# Designing a minibinder against a bacterial heme NO-binding domain-containing protein

Target, a bacterial heme NO-binding domain-containing protein: MKGLIFNLLEEFLTARCGEKEYELILADCQLITAEPSLMVGPGSYPDQDFTAIVASAANRLSLSPGELLREVGRALIPLLASRYPQFFSPSKHPREFFSTLNFIHHLEVKKLYKDAELPRFHCENKTDGSLLVSYLSSRGLCHLFSGLIDGVADHYQTPLSQRQLACLGDGQPECLFEISFDDSA

Starting minibinder: PPPPDMSTEEFLERLRETLDALREELPDLSDEAVAGLFALYFFFVYLPSPDALSEEQVDAALDFFGRRRR

This is the structural model for those sequences.
């Protein structure tokens, strides 16, 4: 897992519970990485270290790991919007935002990958007005992505509800979300 | 996603080609807005995915978007 995501997790936990509590969270972990405070954004670090930090933090905050990851994902959006407002300014609504990501993803797959197979991301509008979003990831990262969806809704001040659907017949780790918007277009 | 064994030069060429294609498909947006949207795509698709990019590819992408954590 990339050091950037560890750095964001540290920033979230420090803001959520303070620097001293973050140090206690790390002290409860059996990390493979000797000096986690020295993790660099481009670096690669064991997934087991990420899972350990999340589990320790969740336990200390009386949350499940999934609930914590969803909070992390939700908090990442305002951090990104504060640092990089240009990421969000082209869109005015979460539907437009995710449709733009879907367009970029399929353009990348079509133009850049000769042997592209299954998309890691897909988004489509259903006839009932809901948005169907799929993301190929482990179950732990599904909760992080669910949080990112919540944060996008917060950014555009557009309430939404989401329901994680079972993926039928696939057998692969896939996150499938049905998103309903409360506003009328 | 690109394979981890793709050369850095080939990876950067693919990033540039995607950015150019996005500018053609989104002519009403400024070059900065299009570049911002493309960088955001990396945050949503590549960073949460395990081992999707090599360390060299991540570093090259951060330089390409003009963003460094240090």

All structures and outcomes here are computed predictions, with no affinity measurements behind them.

## The binder's outer helices and chain ends

Variant 1 makes the mutations E17A/R67H in the binder's first and third helices. The starting design has no reliable pose, so neither old residue has a known partner. What does replacing these charged side chains do?

Prediction: The pair is tolerated, ranking about level with the start. The pose remains uncertain, and the starting design stays the current lead.

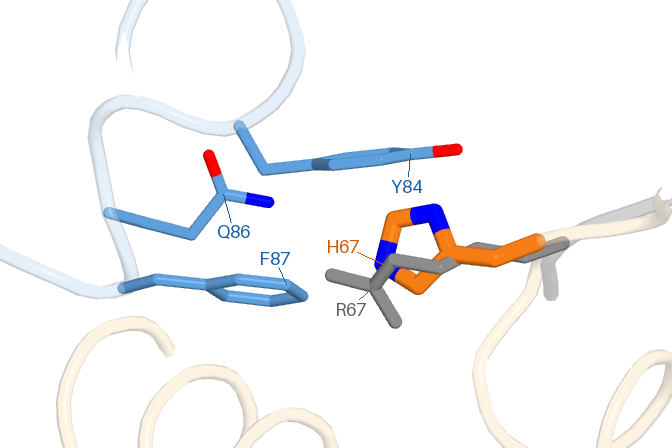
R67H near the target's Tyr84, Gln86 and Phe87, with the old side chain gray, the new one orange and target residues blue. Throughout, dashed lines are the polar contacts of just the one model drawn; some don't hold up in repeat predictions, and the text doesn't count them.

Variant 2, P2L/R70Q, alters the loops at both ends of the binder, again with no dependable contacts to go by. Does the ranking move?

Prediction: It hardly changes, and the lead stays. There is still no trustworthy pose to interpret.

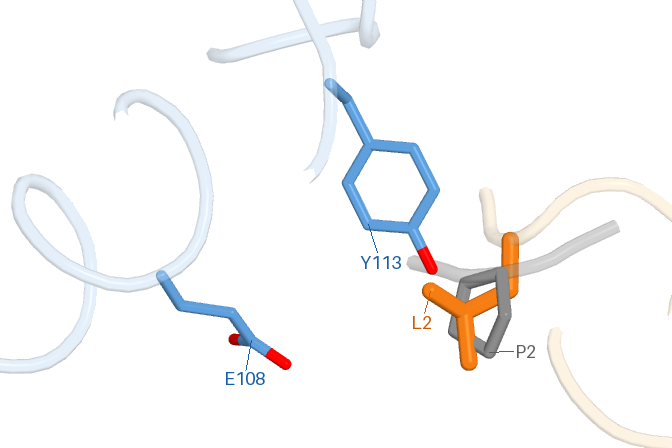
P2L with the target's Glu108 and Tyr113.

Variant 3, L22Y/R70D, puts an aromatic ring in the binder's first helix and reverses the charge of its last residue. Neither position has established partners. How does it fare?

Prediction: It ranks worse and is dropped. Without a settled pose, contacts cannot say why.

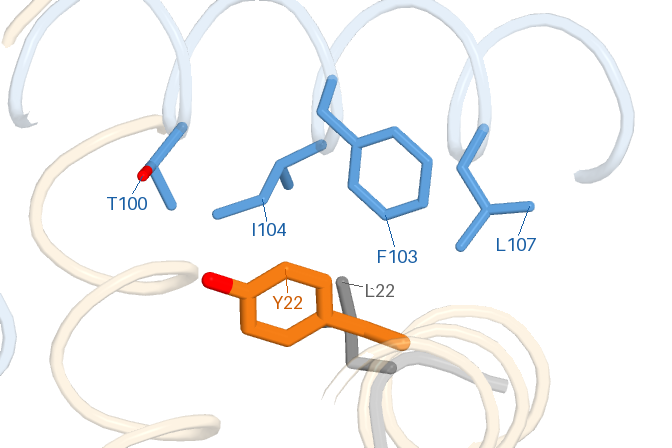
L22Y with the target's Thr100, Phe103, Ile104 and Leu107.

## The central helix and the loop after it

Variant 4, P50G, replaces a proline just after the binder's central helix, its contacts likewise undefined. What follows from exchanging the most rigid residue for the most flexible?

Prediction: The mutation is advantageous and becomes the current lead. A credible pose appears, with the binder's Gly50 grazing the target's Ser138 and Arg139. Glycine may permit a backbone shape that proline forbids, and it supplies an amide hydrogen that proline lacks.

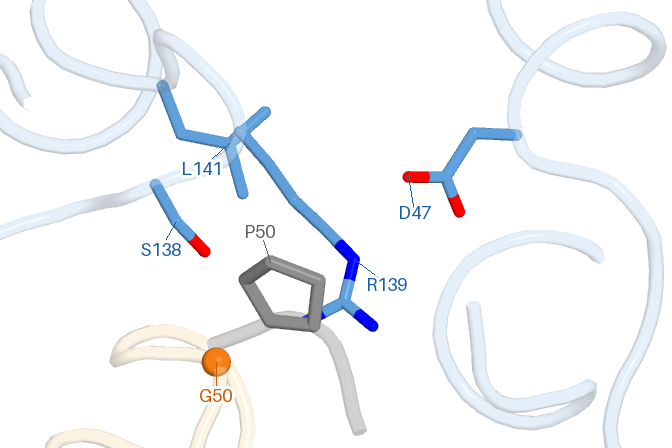
P50G with the target's Asp47, Ser138, Arg139 and Leu141.

Variant 5 is F38Y/L40A, both in the central helix. The binder's Phe38 only brushes the target's Ile104, while its Leu40 lies against the target's Phe87, Phe97 and Leu101. What comes of adding a hydroxyl and trimming a leucine?

Prediction: The variant ranks far better and takes the lead. In a shifted pose, the binder's Tyr38 rests on the target's Ile104 and Glu108 and hydrogen-bonds to the latter. Ala40 still touches the target's two phenylalanines. The binder also gains salt bridges from Asp5 to target Lys2 and from Arg14 to target Glu108, though its Phe43 leaves target Leu4. The hydroxyl may anchor the helix and the alanine may let it seat more comfortably, but their shares cannot be separated.

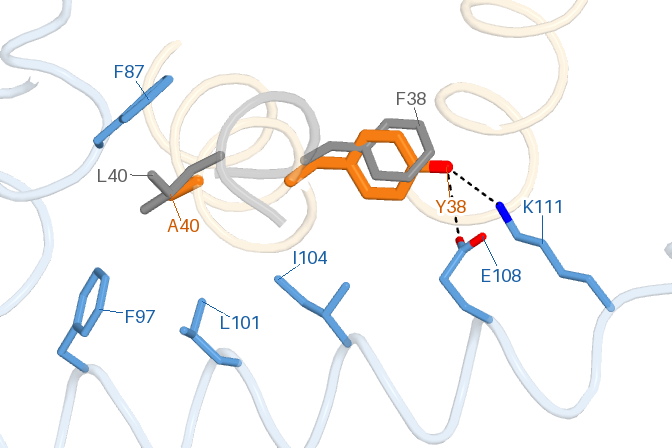
F38Y/L40A with the target's Phe87, Phe97, Leu101, Ile104, Glu108 and Lys111.

## The flanking helices and loops

Variant 6 is L22I/L26N. The binder's Leu22, in its first helix, covers the target's Phe103, Ile104 and Leu107, and Leu26, in the following loop, lightly touches target Thr100. How do an isomer and a polar amide compare?

Prediction: They rank worse, so both leucines stay. Ile22 reaches only the target's Ile104, and Asn26 has no lasting contact. Poorer coverage of this largely hydrophobic patch is the likely cost, though either mutation could be responsible.

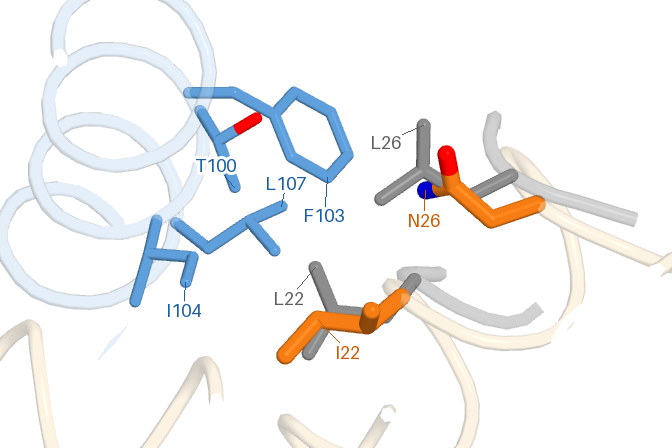
L22I/L26N with the target's Thr100, Phe103, Ile104 and Leu107.

Variant 7 is P2A/G50L. The binder's Pro2 has no regular partner, while Gly50 now forms a backbone-to-backbone hydrogen bond with the target's Lys2. What happens with a side chain at position 50?

Prediction: The pair is damaging and is discarded. The pose moves, Ala2 skims target Glu117, and Leu50 leans on target Lys2 without the hydrogen bond. Since glycine also outranks proline here, the loop probably benefits from its backbone freedom, although this variant does not isolate G50L.

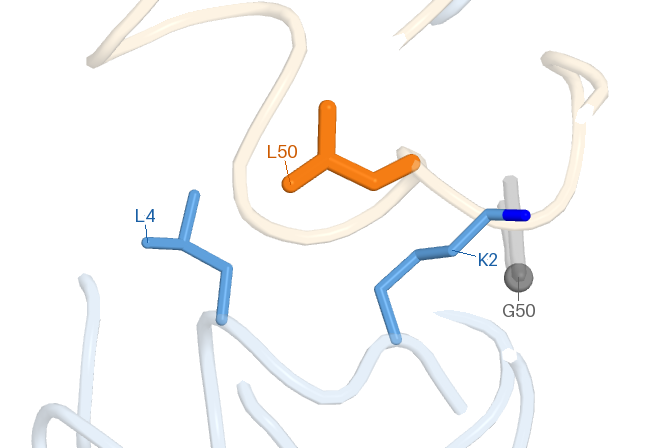
G50L with the target's Lys2 and Leu4, the old binder overlaid on the new pose.

Variant 8, D5L/E55R, changes two binder acids. Asp5, in the amino-terminal loop, forms a salt bridge with the target's Lys2, and Glu55, in the third helix, forms one with target Arg83. How does the design respond?

Prediction: It ranks worse, leaving the lead unchanged. Leu5 finds no stable partner, and Arg55 lies against target Pro42 in an altered pose. Both bridges are gone, and a positive side chain is plausibly a poor neighbor for the target's arginine.

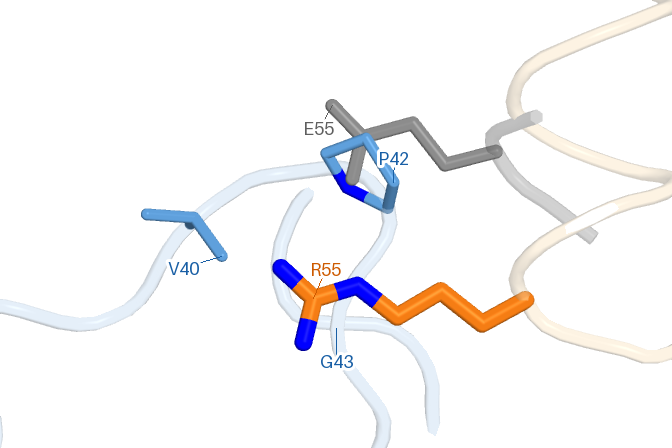
E55R with the target's Val40, Pro42 and Gly43, the old binder overlaid on the new pose.

Variant 9, P3V, replaces an amino-terminal binder proline that has no consistent target contact. Does valine make a difference?

Prediction: Valine is tolerated, with essentially the same rank, and is not carried forward. It also lacks a partner. The pose shifts, giving up the bridge from binder Asp5 to target Lys2 and hydrogen bonds to target Lys111, while the binder's Phe43 and Phe44 gain target Leu4 and Leu80, respectively. These changes may offset one another.

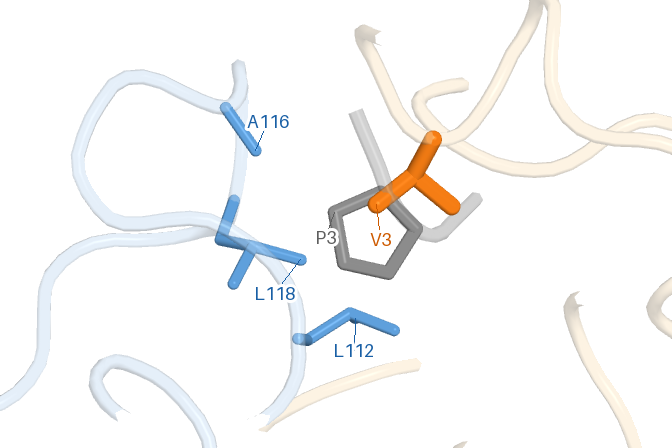
P3V with the target's Leu112, Ala116 and Leu118, the old binder overlaid on the new pose.

## The central helix and the loops on either side of the first helix

Variant 10, A33V/A40M, enlarges two alanines in the binder's central helix. Ala33 sits on the target's Pro90, and Ala40 on its Phe87 and Phe97. What does the extra hydrophobic bulk do?

Prediction: It is strongly damaging, and the alanines remain. Val33 keeps target Pro90, and Met40 additionally reaches target Thr100 and Leu101, but the binder is displaced and its Arg14 loses the bridge to target Glu108. Together with variant 5, this suggests limited room at position 40, though Val33 may share the blame. More contacts need not mean a better fit.

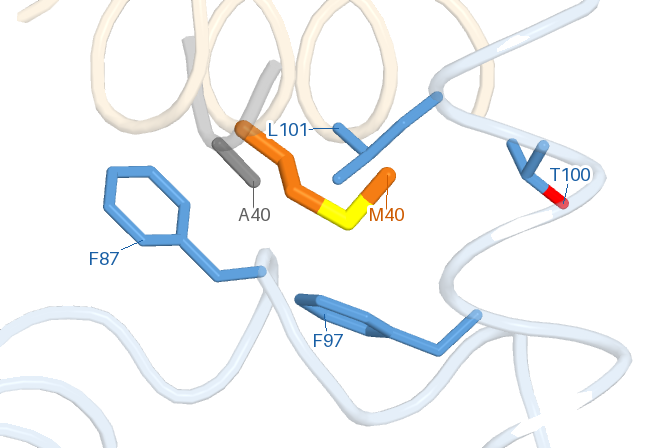
A40M with the target's Phe87, Phe97, Thr100 and Leu101.

Variant 11, P2R, puts a long, charged side chain in place of the binder's Pro2, which has no steady partner. Where does it rank?

Prediction: It comes out about even, and the lead is kept. Arg2 rests on target Tyr113. As the pose moves, the binder's Asp5 and Arg14 lose their salt bridges, while its Phe43 and Phe44 gain packing. Losing those bridges is therefore not enough by itself to explain a worse rank.

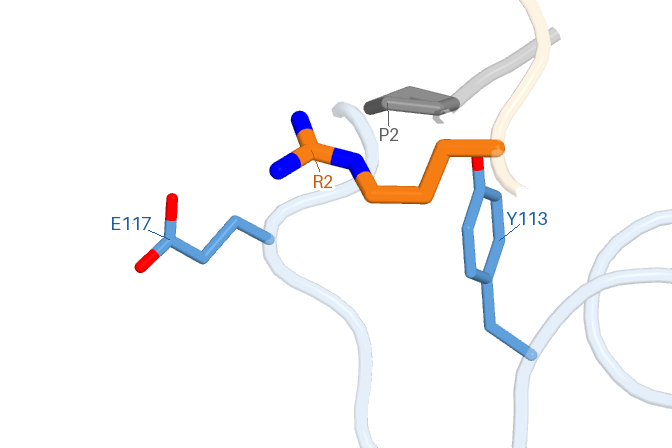
P2R with the target's Tyr113 and Glu117, the old binder overlaid on the new pose.

Variant 12 is P48A, near the end of the central helix. The binder's Pro48 nestles against the target's Tyr135, Phe145 and Leu148, and its backbone hydrogen-bonds to that of target Leu141. How does alanine compare?

Prediction: Alanine ranks worse and is not retained. In the changed pose it merely brushes target Tyr135. The proline ring probably both fills this hydrophobic recess and holds the backbone in position for the hydrogen bond.

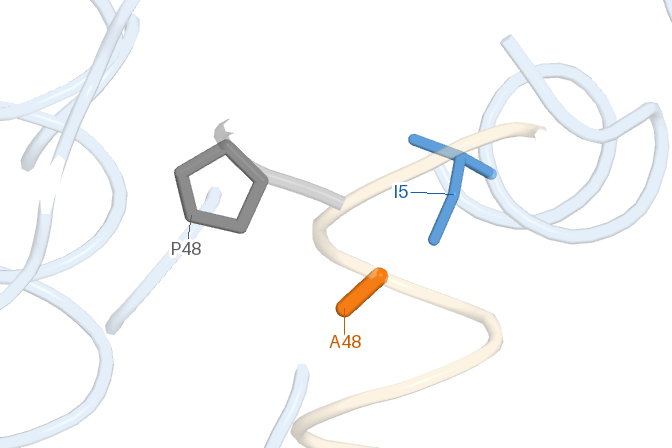
P48A with the target's Ile5, the old binder overlaid on the new pose.

Variant 13 is P1M/L26F, both in binder loops. Pro1 has no persistent contact, and Leu26 just reaches the target's Thr100. What is the effect of larger nonpolar residues here?

Prediction: The pair is advantageous and becomes the current lead. Met1 only grazes target Asp115, but Phe26 packs against target Thr100 and Phe103, and the binder's Arg14 adds contact with target Leu112. The aromatic ring is the likelier contributor, consistent with the poorer result when position 26 is asparagine, but neither mutation is tested alone.

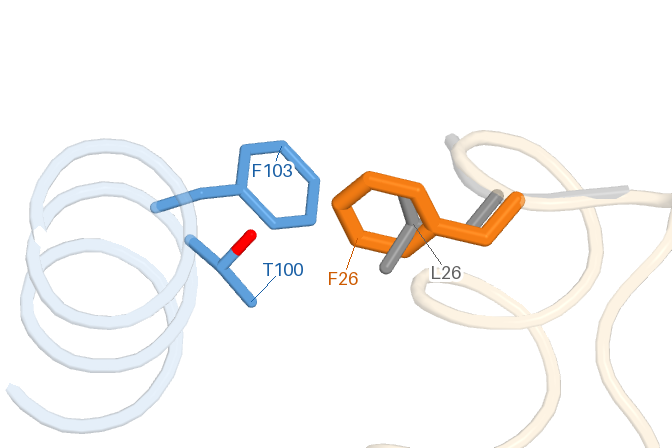
L26F with the target's Thr100 and Phe103.

## Around the third helix and the amino-terminal loop

Variant 14 is S49D/E55D. The binder's Ser49, which ends the central helix, makes backbone hydrogen bonds to the target's Tyr135 and Arg139, and Glu55 pairs with target Arg83. How do two aspartates perform?

Prediction: They rank worse and are set aside. Asp49 keeps those bonds and adds others along the target's Ser137 to Arg139 loop, while Asp55 trades the salt bridge for a hydrogen bond to target Tyr84. The binder's Val45 loses target Phe121, and its Pro48 loses the bond to target Leu141. The new polar contacts apparently fail to repay these losses and the cost of shedding water from a carboxylate.

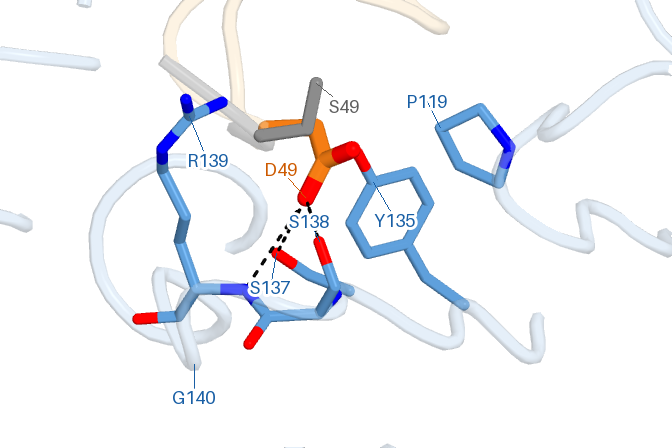
S49D with the target's Pro119, Tyr135, Ser137, Ser138, Arg139 and Gly140.

Variant 15 is A35Q/E55D. The binder's Ala35, in the central helix, has no regular target contact, and Glu55 bridges to target Arg83. How does the shorter acid fare in this company?

Prediction: The combination is damaging, so the lead stands. Gln35 finds no partner. The pose shifts, and Asp55 instead bridges to target Lys2, touches target Pro42 and Gly43, and hydrogen-bonds to target Ser44. Each replacement of Glu55 loses Arg83 and ranks worse, suggesting that both length and charge matter, although a second mutation is always present.

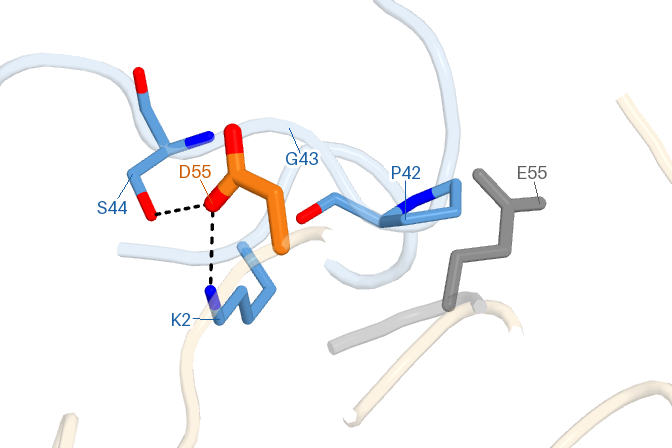
E55D with the target's Lys2, Pro42, Gly43 and Ser44, the old binder overlaid on the new pose.

Variant 16, L53Y, lies in the loop before the binder's third helix, where Leu53 makes only glancing contact with target Leu4. What does tyrosine do here?

Prediction: It ranks far worse and is rejected. Tyr53 makes just a backbone hydrogen bond to target Lys2. The binder moves, its Phe26 leaving target Thr100 and its Glu32 losing a hydrogen bond to target Gln86. The ring may disturb the binder's own packing, but the contacts do not fully explain so large a drop.

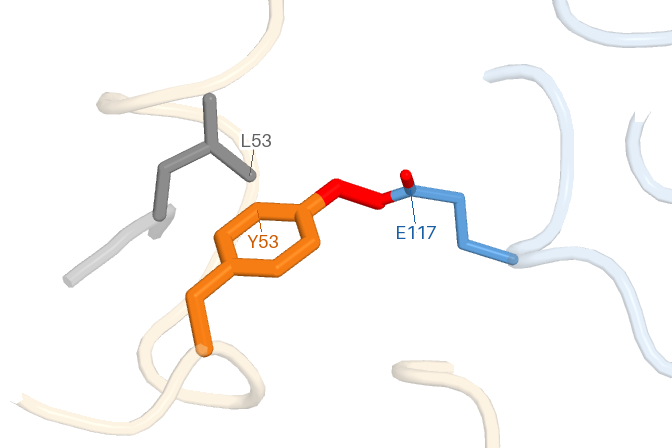
L53Y with the target's Glu117, the old binder overlaid on the new pose.

Variant 17, V58H, changes a valine in the binder's third helix that lies against the target's Tyr84 and Phe87. How does histidine suit these aromatic neighbors?

Prediction: The mutation is severely damaging, and valine stays. His58 leaves both rings and meets target Leu4 and Pro42 in a rearranged pose. A larger, more polar side chain probably cannot occupy the space that compact valine fills.

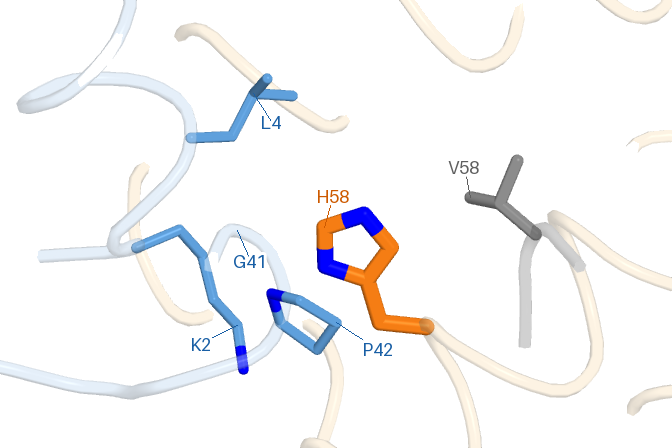
V58H with the target's Lys2, Leu4, Gly41 and Pro42, the old binder overlaid on the new pose.

Variant 18, M6L, swaps hydrophobic residues in the binder's amino-terminal loop, where Met6 has no stable target contact. Does the exchange matter?

Prediction: It ranks worse and is not kept. Leu6 has no partner either. The pose shifts and the binder's Asp5 and Arg14 lose their salt bridges, but the same happens in the tolerated P2R, so the cause is unclear.

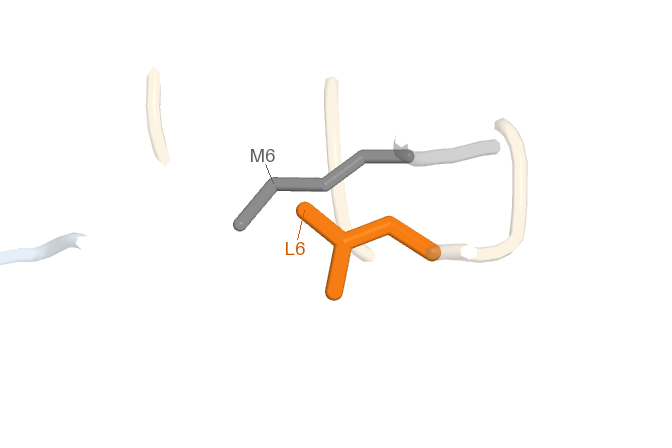
M6L, with no target residue near enough to draw and the old binder overlaid on the new pose.

## The whole interface

The best design is variant 13, carrying P1M/L26F/F38Y/L40A/P50G. It ranks far better than the start and has a confidently predicted interface.

Final sequence: MPPPDMSTEEFLERLRETLDALREEFPDLSDEAVAGLYAAYFFFVYLPSGDALSEEQVDAALDFFGRRRR

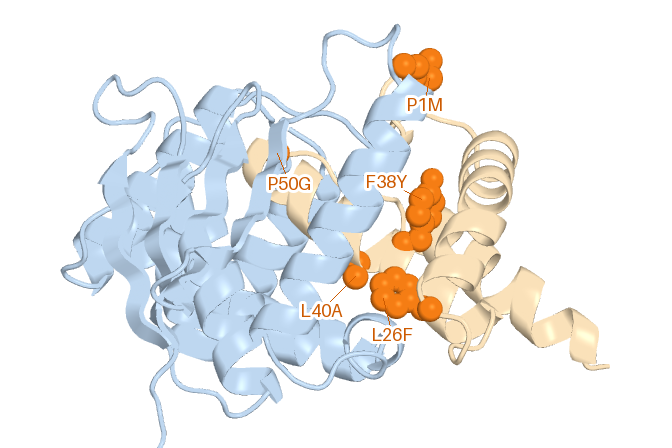
The final complex, with the target pale blue, the binder pale orange and side chains that differ from the start as orange spheres.

The predictions favor a largely hydrophobic central helix. The binder's Tyr41, Phe43, Phe44, Val45 and Leu47 are never varied, but they pack against a surface including the target's Leu4, Ile5, Leu80, Phe97, Leu101, Phe121 and Leu148. Along this helix, the better designs have alanine at 40 against target Phe87, tyrosine at 38 bonding to target Glu108, and proline at 48 beside target Tyr135 and Phe145. Glycine at 50 follows, its backbone meeting that of target Lys2.

On one flank, the predictions favor binder Leu22 and Phe26 over the patch around target Phe103. On the other, they favor compact Val58 against target Tyr84 and Phe87, Glu55 reaching target Arg83, and leucine at 53. Binder positions 2 and 3 appear permissive, though Met6 is best left alone. The computed results argue against added bulk at 33 and 40 together, large rings at 53 or 58, and polar contacts gained at the expense of existing packing.